Mutations in a nanobody designed against a Desulfovibrio integrase

The target is a tyrosine-type recombinase/integrase from Desulfovibrio, possibly a single domain of it.

Target sequence: MTLNDAFDLYQQLVLSSSSKRGITTETGRWQHHIAPFLGNFPLEEIRNLQIIQLKRKVEMKNLSPQSVYHCLSLVRRVLRRAVEWELYPGPVPVFRMPQFDNRRLRFLSEPEAAFLLQTLGTRSELWRDIAVFALHTGMRASEIYHLMPSHIDINHRFVRVYDTKNSLNRSIPLN

Starting nanobody, numbered sequentially along the chain: QVQLVESGGGLVQPGRSLRLSCAASGYTLEGSTVAWYRQAPGKQRELVASILRGDSTYYADSVKGRFTISRDNGKNTVYLQMNSLKPEDTAVYYCNVYPKNYWGQGTQVTVSS

Structure prediction before any mutation:
Amino acid sequence: MTLNDAFDLYQQLVLSSSSKRGITTETGRWQHHIAPFLGNFPLEEIRNLQIIQLKRKVEMKNLSPQSVYHCLSLVRRVLRRAVEWELYPGPVPVFRMPQFDNRRLRFLSEPEAAFLLQTLGTRSELWRDIAVFALHTGMRASEIYHLMPSHIDINHRFVRVYDTKNSLNRSIPLN
Amino acid sequence: QVQLVESGGGLVQPGRSLRLSCAASGYTLEGSTVAWYRQAPGKQRELVASILRGDSTYYADSVKGRFTISRDNGKNTVYLQMNSLKPEDTAVYYCNVYPKNYWGQGTQVTVSS
């Protein structure tokens, strides 16, 4: 019994009641990201190392942390169902899900915004003014960093400093 | 053009046997998951049996031990051997190929005294 076999049963027994759009998304995710690496593995050979390797392969495709999470979550659900249906005894491997990096999906906190504006002010008054406008319109942190030209190189250094000092979910709306 | 053509349905007495066939053209069944579904009047379509990519099989509890799914790759055909048929097995039986989601038109099986 391979991982692909378990996925086909998962589609037949679990996804048959789902919307066509949901089924298409999960099928595409499986075919493009999961099946090429793990699809032909026997269920009993899928251990913690294989899950770590899958995570690395999917991350190397520059997918979002949400997409990486959805790939790992799909494999975990398929394996849990396979144990439930007695297709193999398990155990289901340990899944270390990616933490969301709030830099892409969060707003800047007031200290982060002040630091960004101060740093831009020493380099380019134009780009500081653009950043002020973007902050007032409610742009997310990752969107603001990607507006900046590469020669300013604020995105890489700023993100490292503030991510190590600020845990996830530390954001203040800039309205 | 992918076509799946089911055959072998009919009217039979309880306790008898039928063999359904699903012949494919325009698509190779070897290495694919192929399933039999059935739909009785007024009921939802349900999975009956599946032969998976590596030839492992799955059966619904209602048919386990009575039905056998198999494939003949030389004929590009999947079979459902249905033994000890019961009136509750009366339905239209459909062949389906995963993940491409190809369906046949179905074959009627009626089990009646």

All structures and outcomes here are computed rather than measured, and every statement about binding rests on a predicted score for the interface.

1. R53Q, in the nanobody's CDR2 loop, ranks far worse than the starting design, which is the first baseline. Arginine forms a salt bridge with target D8, rests against target N4 and hydrogen-bonds through its backbone to target D5. With glutamine, no reliable complex is predicted, probably because a neutral amide cannot replace the charge pairing.

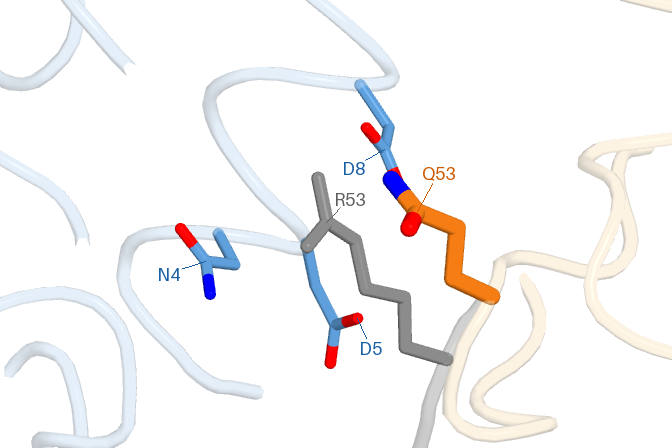
R53Q beside target N4, D5 and D8, with the old side chain gray, the new one orange and target residues blue. Each close-up shows one of several predicted models, with close polar atoms joined by dashes; the text counts only contacts that most of the models share.

2. L52F, also in CDR2, is superior by the score and becomes the baseline. Leucine touches target M1, D5 and L9; phenylalanine keeps all three and reaches D8 as well. Binder S56 gains contact with target M1, although binder R53 loses its backbone hydrogen bond. The broader ring seems to cover this surface more fully.

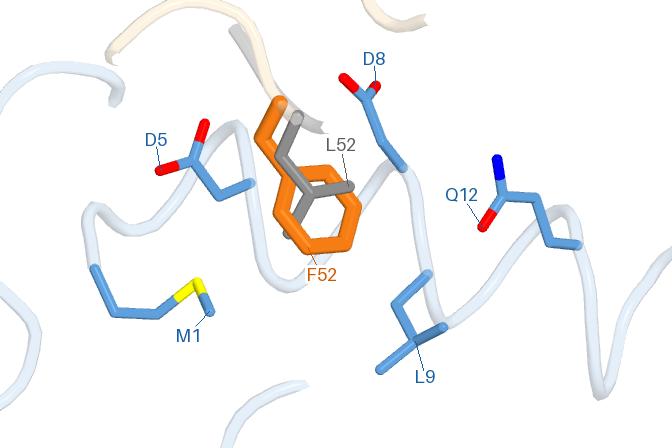
L52F with target M1, D5, D8, L9 and Q12.

3. F52V ranks much worse, and phenylalanine stays. The ring spans target M1, D5, D8 and L9, whereas the valine variant has no dependable docked arrangement. Valine is shorter than either leucine or phenylalanine, so hydrophobicity without reach appears insufficient here.

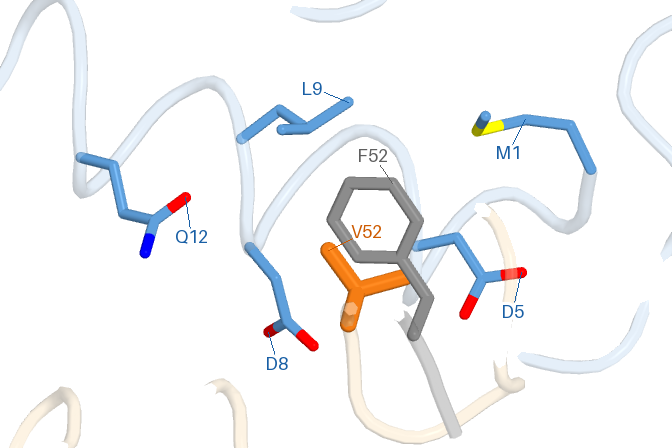
F52V with target M1, D5, D8, L9 and Q12.

4. The pair F52W/R53D is far inferior to the baseline and is discarded. No convincing complex emerges. Aspartate would put a negative charge where arginine pairs with target D8, and tryptophan may be too bulky for the space phenylalanine fills. Their effects cannot be separated, so tryptophan's own suitability remains unknown.

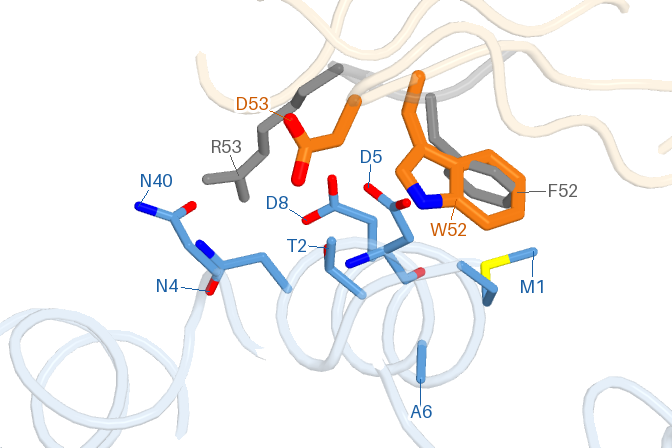
F52W/R53D laid onto the earlier design's pose, near target M1, N4, D5 and D8.

5. With G54T in CDR2, the design ranks better, and the mutation joins L52F in the baseline. Glycine only grazes target D5, while threonine lies against it and forms a hydrogen bond. The backbone bond from binder R53 to that aspartate also returns. A hydroxyl is a natural donor to a carboxylate, which plausibly explains the gain.

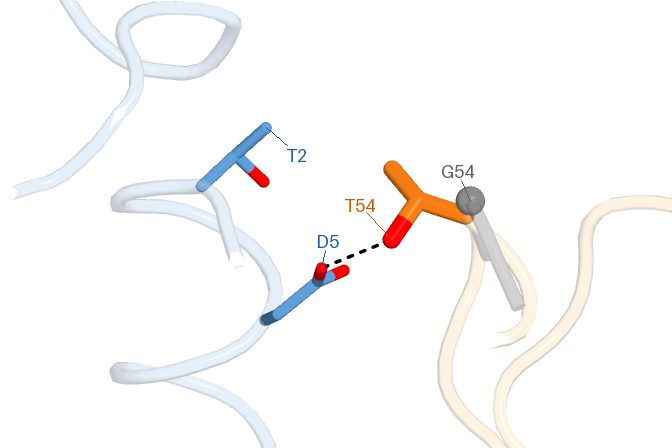
G54T with target T2 and D5.

6. T54I scores far below the new baseline and is dropped. Threonine's hydrogen bond and close fit with target D5 give way to an uncertain placement of the whole nanobody. Isoleucine is branched like threonine but larger and without a hydroxyl, and it likely crowds the carboxylate while offering it no partner.

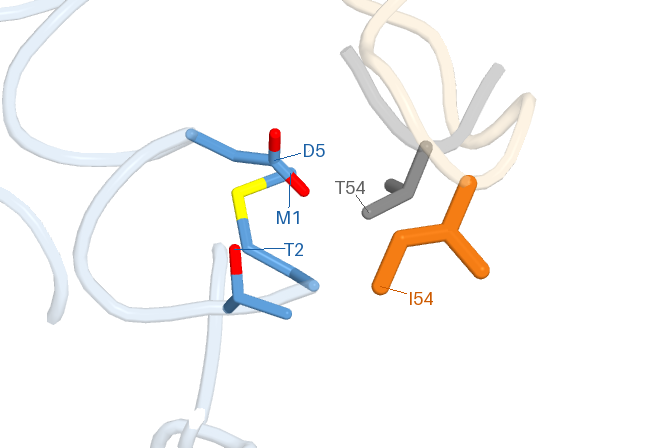
T54I with target M1, T2 and D5.

7. F52Y/T54H also ranks far worse, leaving the baseline intact. Tyrosine preserves the ring's contacts and adds a hydrogen bond to target Q12. Binder Y98, in CDR3, trades contact with target Q12 for contact with D8 and a hydrogen bond to Q11. Histidine, however, merely brushes target T2, D5 and N40, and both binder positions 53 and 54 lose their hydrogen bonds to D5. Those losses may outweigh the gains, though neither mutation is tested alone.

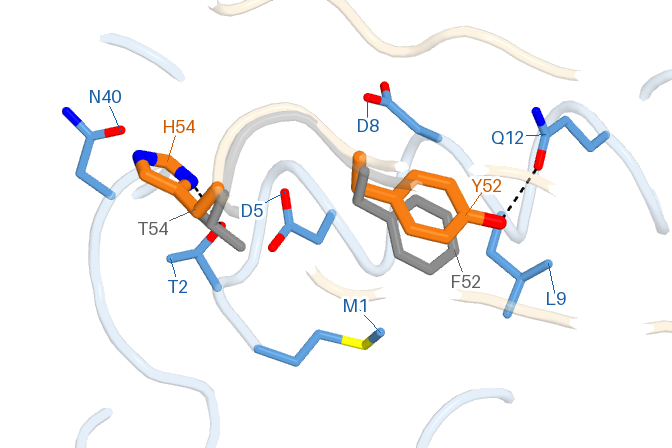
F52Y/T54H with target residues including D5, D8, L9 and Q12.

8. T33R, in CDR1, is markedly inferior by the score and is not kept. Threonine sits against target D8 and hydrogen-bonds to it; with arginine, the prediction finds no trustworthy binding mode. A positive charge might seem suited to an aspartate, but the long side chain probably lacks room.

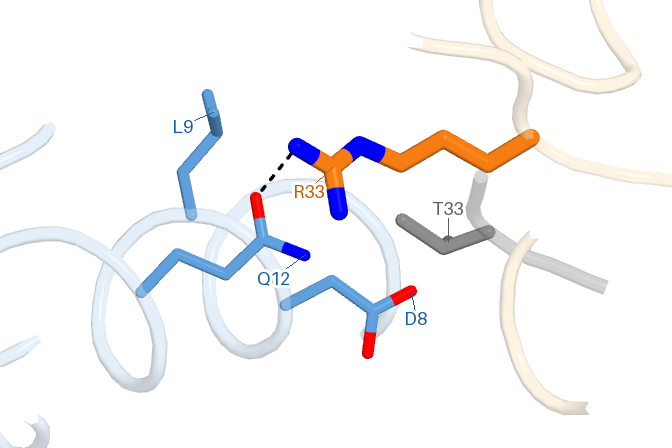
T33R with target D8, L9 and Q12.

9. For S56V in CDR2, the ranking is far worse, so serine remains. Serine lies at the margin of target M1 and D5. Valine presses more closely on M1, but binder R53 loses its backbone bond to D5. A nonpolar group may be unwelcome beside that carboxylate, although these small contact changes do not fully explain so large a drop.

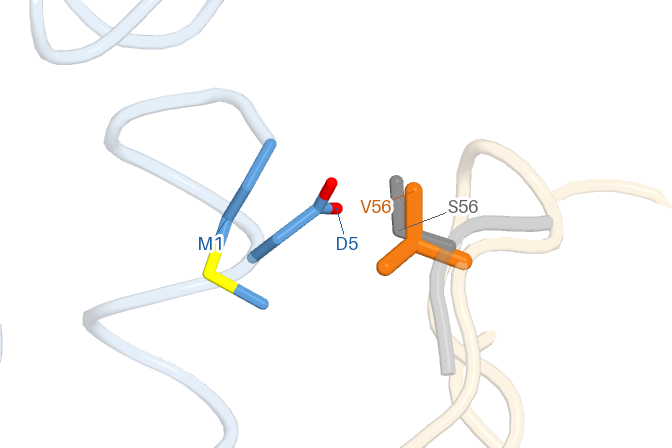
S56V with target M1 and D5.

10. R53S falls far below the baseline and is set aside. Serine scarcely reaches target D5, and arginine's contact with target N4, backbone bond to D5 and salt bridge with D8 all disappear. Together with the glutamine variant, this suggests that the position needs a long, positively charged side chain.

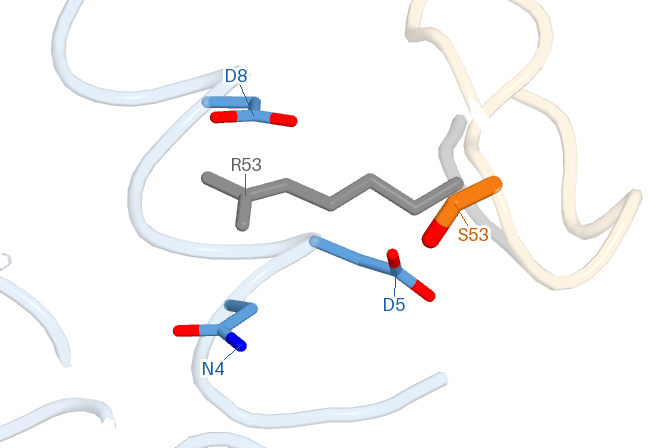
R53S with target N4, D5 and D8.

11. T33H ranks much worse, and threonine is retained. Histidine keeps the contact and hydrogen bond with target D8 and adds a bond to Q12. Elsewhere, binder Y37 and S56 gain hydrogen bonds to target Q12 and the M1 backbone, and binder Y58 reaches target L87. Yet binder S50 loses its bond to target Q12, while binder F52 and R53 part from target D8 and N4, respectively. The larger residue apparently disturbs the fit of its neighbours.

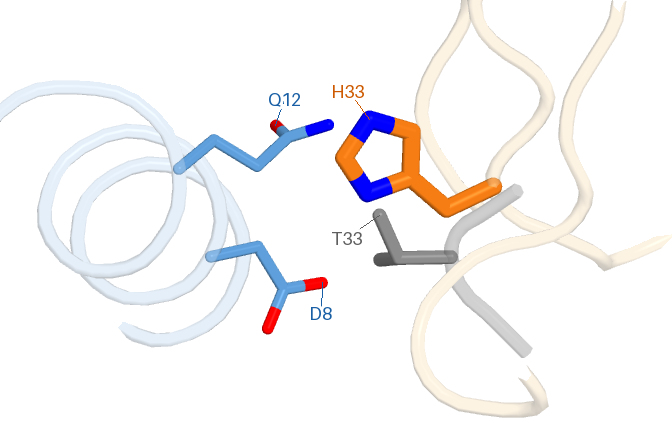
T33H with target D8 and Q12.

12. By the score, T54K is far inferior, and the baseline holds. Lysine could in principle pair with target D5, but in the model it only skims target T2 and N40. Threonine's hydrogen bond to D5 is lost, as is the one from binder R53's backbone. A short donor seems to matter more here than a complementary charge.

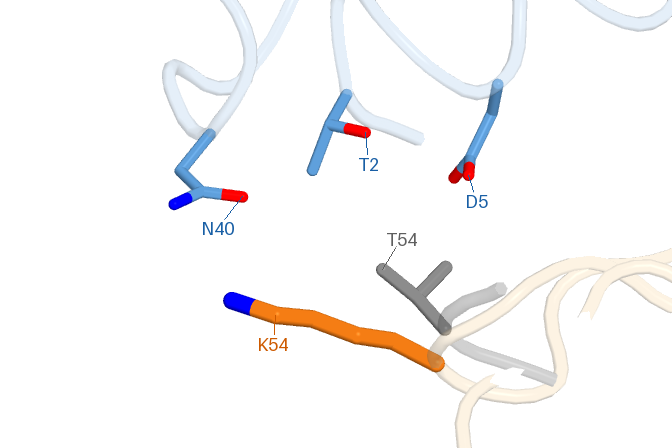
T54K with target T2, D5 and N40.

13. T54S/Y98H ranks better, and both mutations enter the baseline. Serine hydrogen-bonds to target D5 through side chain and backbone, and binder S56 now bonds to D5 too. In CDR3, histidine preserves tyrosine's contacts with target Q11 and Q12, extends to D8 and hydrogen-bonds to Q11. The smaller polar residues may allow a closer fit along this helix, but the gain cannot be assigned to either one.

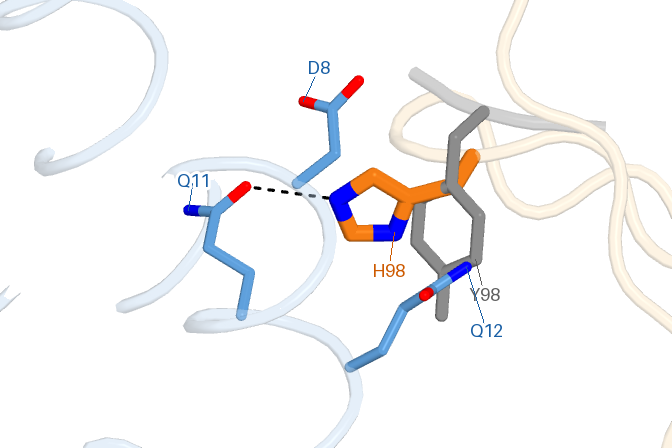
Y98H with target D8, Q11 and Q12.

14. F52V/T57D is far inferior to this baseline and is not carried forward. Before the change, binder F52 covers target M1, D5, D8 and L9, while T57 in CDR2 hardly meets M1; afterwards, no reliable complex is predicted. F52V alone had the same effect on an earlier baseline, so valine could account for the result, leaving aspartate's role unresolved.

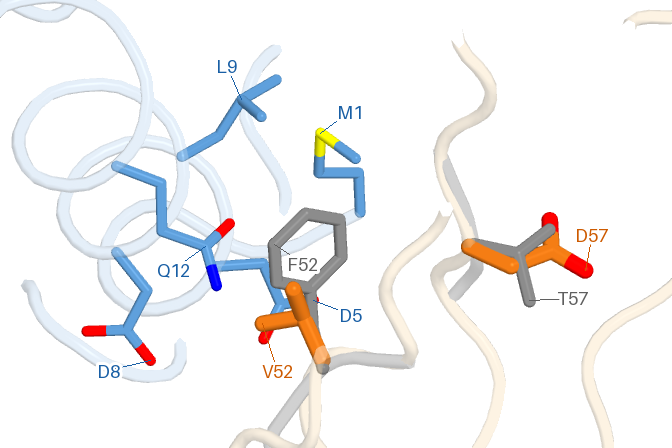
F52V/T57D laid onto the earlier design's pose, near target M1, D5, D8, L9 and Q12.

15. Y58F, in CDR2, ranks about level with the baseline, which keeps its tyrosine. Both rings rest on target L9 and L13. The hydroxyl appears to contribute little against these nonpolar side chains.

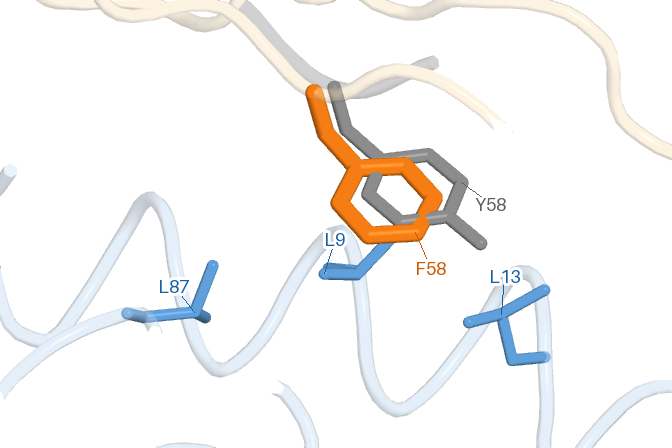
Y58F with target L9, L13 and L87.

16. Y58N likewise leaves the ranking essentially unchanged and is not adopted. Asparagine still touches target L9 but no longer reaches L13. Even the ring therefore seems dispensable, perhaps because binder L47, in the framework, also covers that leucine.

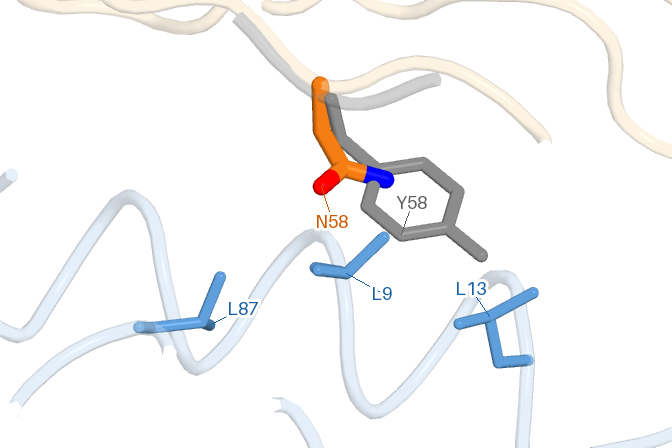
Y58N with target L9, L13 and L87.

17. T57E is comparable to the baseline by the score, and threonine stays. Each residue makes only glancing contact with target M1. The position presumably lies far enough from the target's aspartates to tolerate a negative charge.

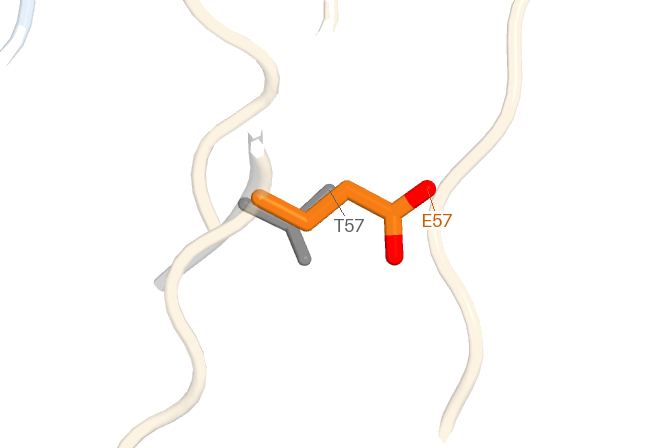
T57E, with no target residue close enough to be drawn.

18. S56T makes no appreciable difference to the ranking, so the baseline is unchanged. Threonine keeps serine's hydrogen bond to target D5. Valine, similar in shape, fared far worse on an earlier baseline, which suggests that the hydroxyl matters and a methyl branch is acceptable.

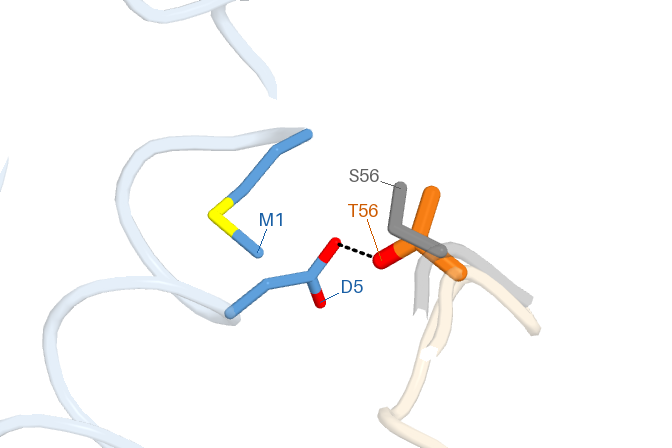
S56T with target M1 and D5.

The best design overall is variant 13, which carries L52F/G54S/Y98H relative to the start. It ranks far better than the starting nanobody, and its interface is predicted with confidence.

Final sequence: QVQLVESGGGLVQPGRSLRLSCAASGYTLEGSTVAWYRQAPGKQRELVASIFRSDSTYYADSVKGRFTISRDNGKNTVYLQMNSLKPEDTAVYYCNVHPKNYWGQGTQVTVSS

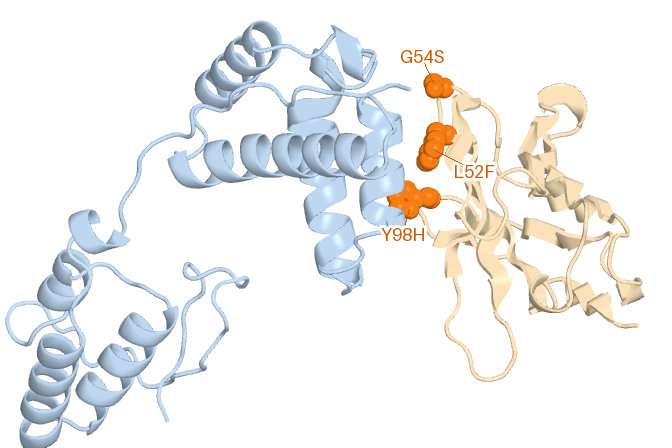
The final complex, with the target pale blue, the binder pale orange and the side chains that differ from the start as orange spheres.

The predictions favor a binder that lies along the target's N-terminal helix and satisfies its two aspartates, D5 and D8. Target D8 is best served by arginine at binder position 53 and a small hydrogen-bonding threonine at 33. Target D5 prefers short hydroxyl side chains, serine or threonine, at binder positions 54 and 56, supported by the backbone at 53 and 54. Phenylalanine at binder position 52 covers both aspartates together with target M1 and L9.

Further along the helix, binder H98 and S50 hydrogen-bond to target Q11 and Q12, respectively, while binder L47 rests on Q12 and L13 and binder P99 meets target T27. Of these four, only position 98 is varied, and never alone. Binder positions 57 and 58 tolerate the single mutations tried.

For predicted binding, the changes to avoid are removing the positive charge at binder position 53, shrinking 52 to valine, enlarging 33, putting a long or bulky residue at 54, and replacing the hydroxyl at 54 or 56 with a nonpolar group. New hydrogen bonds do not appear to help when they come at the cost of the established contacts around target D5 and D8.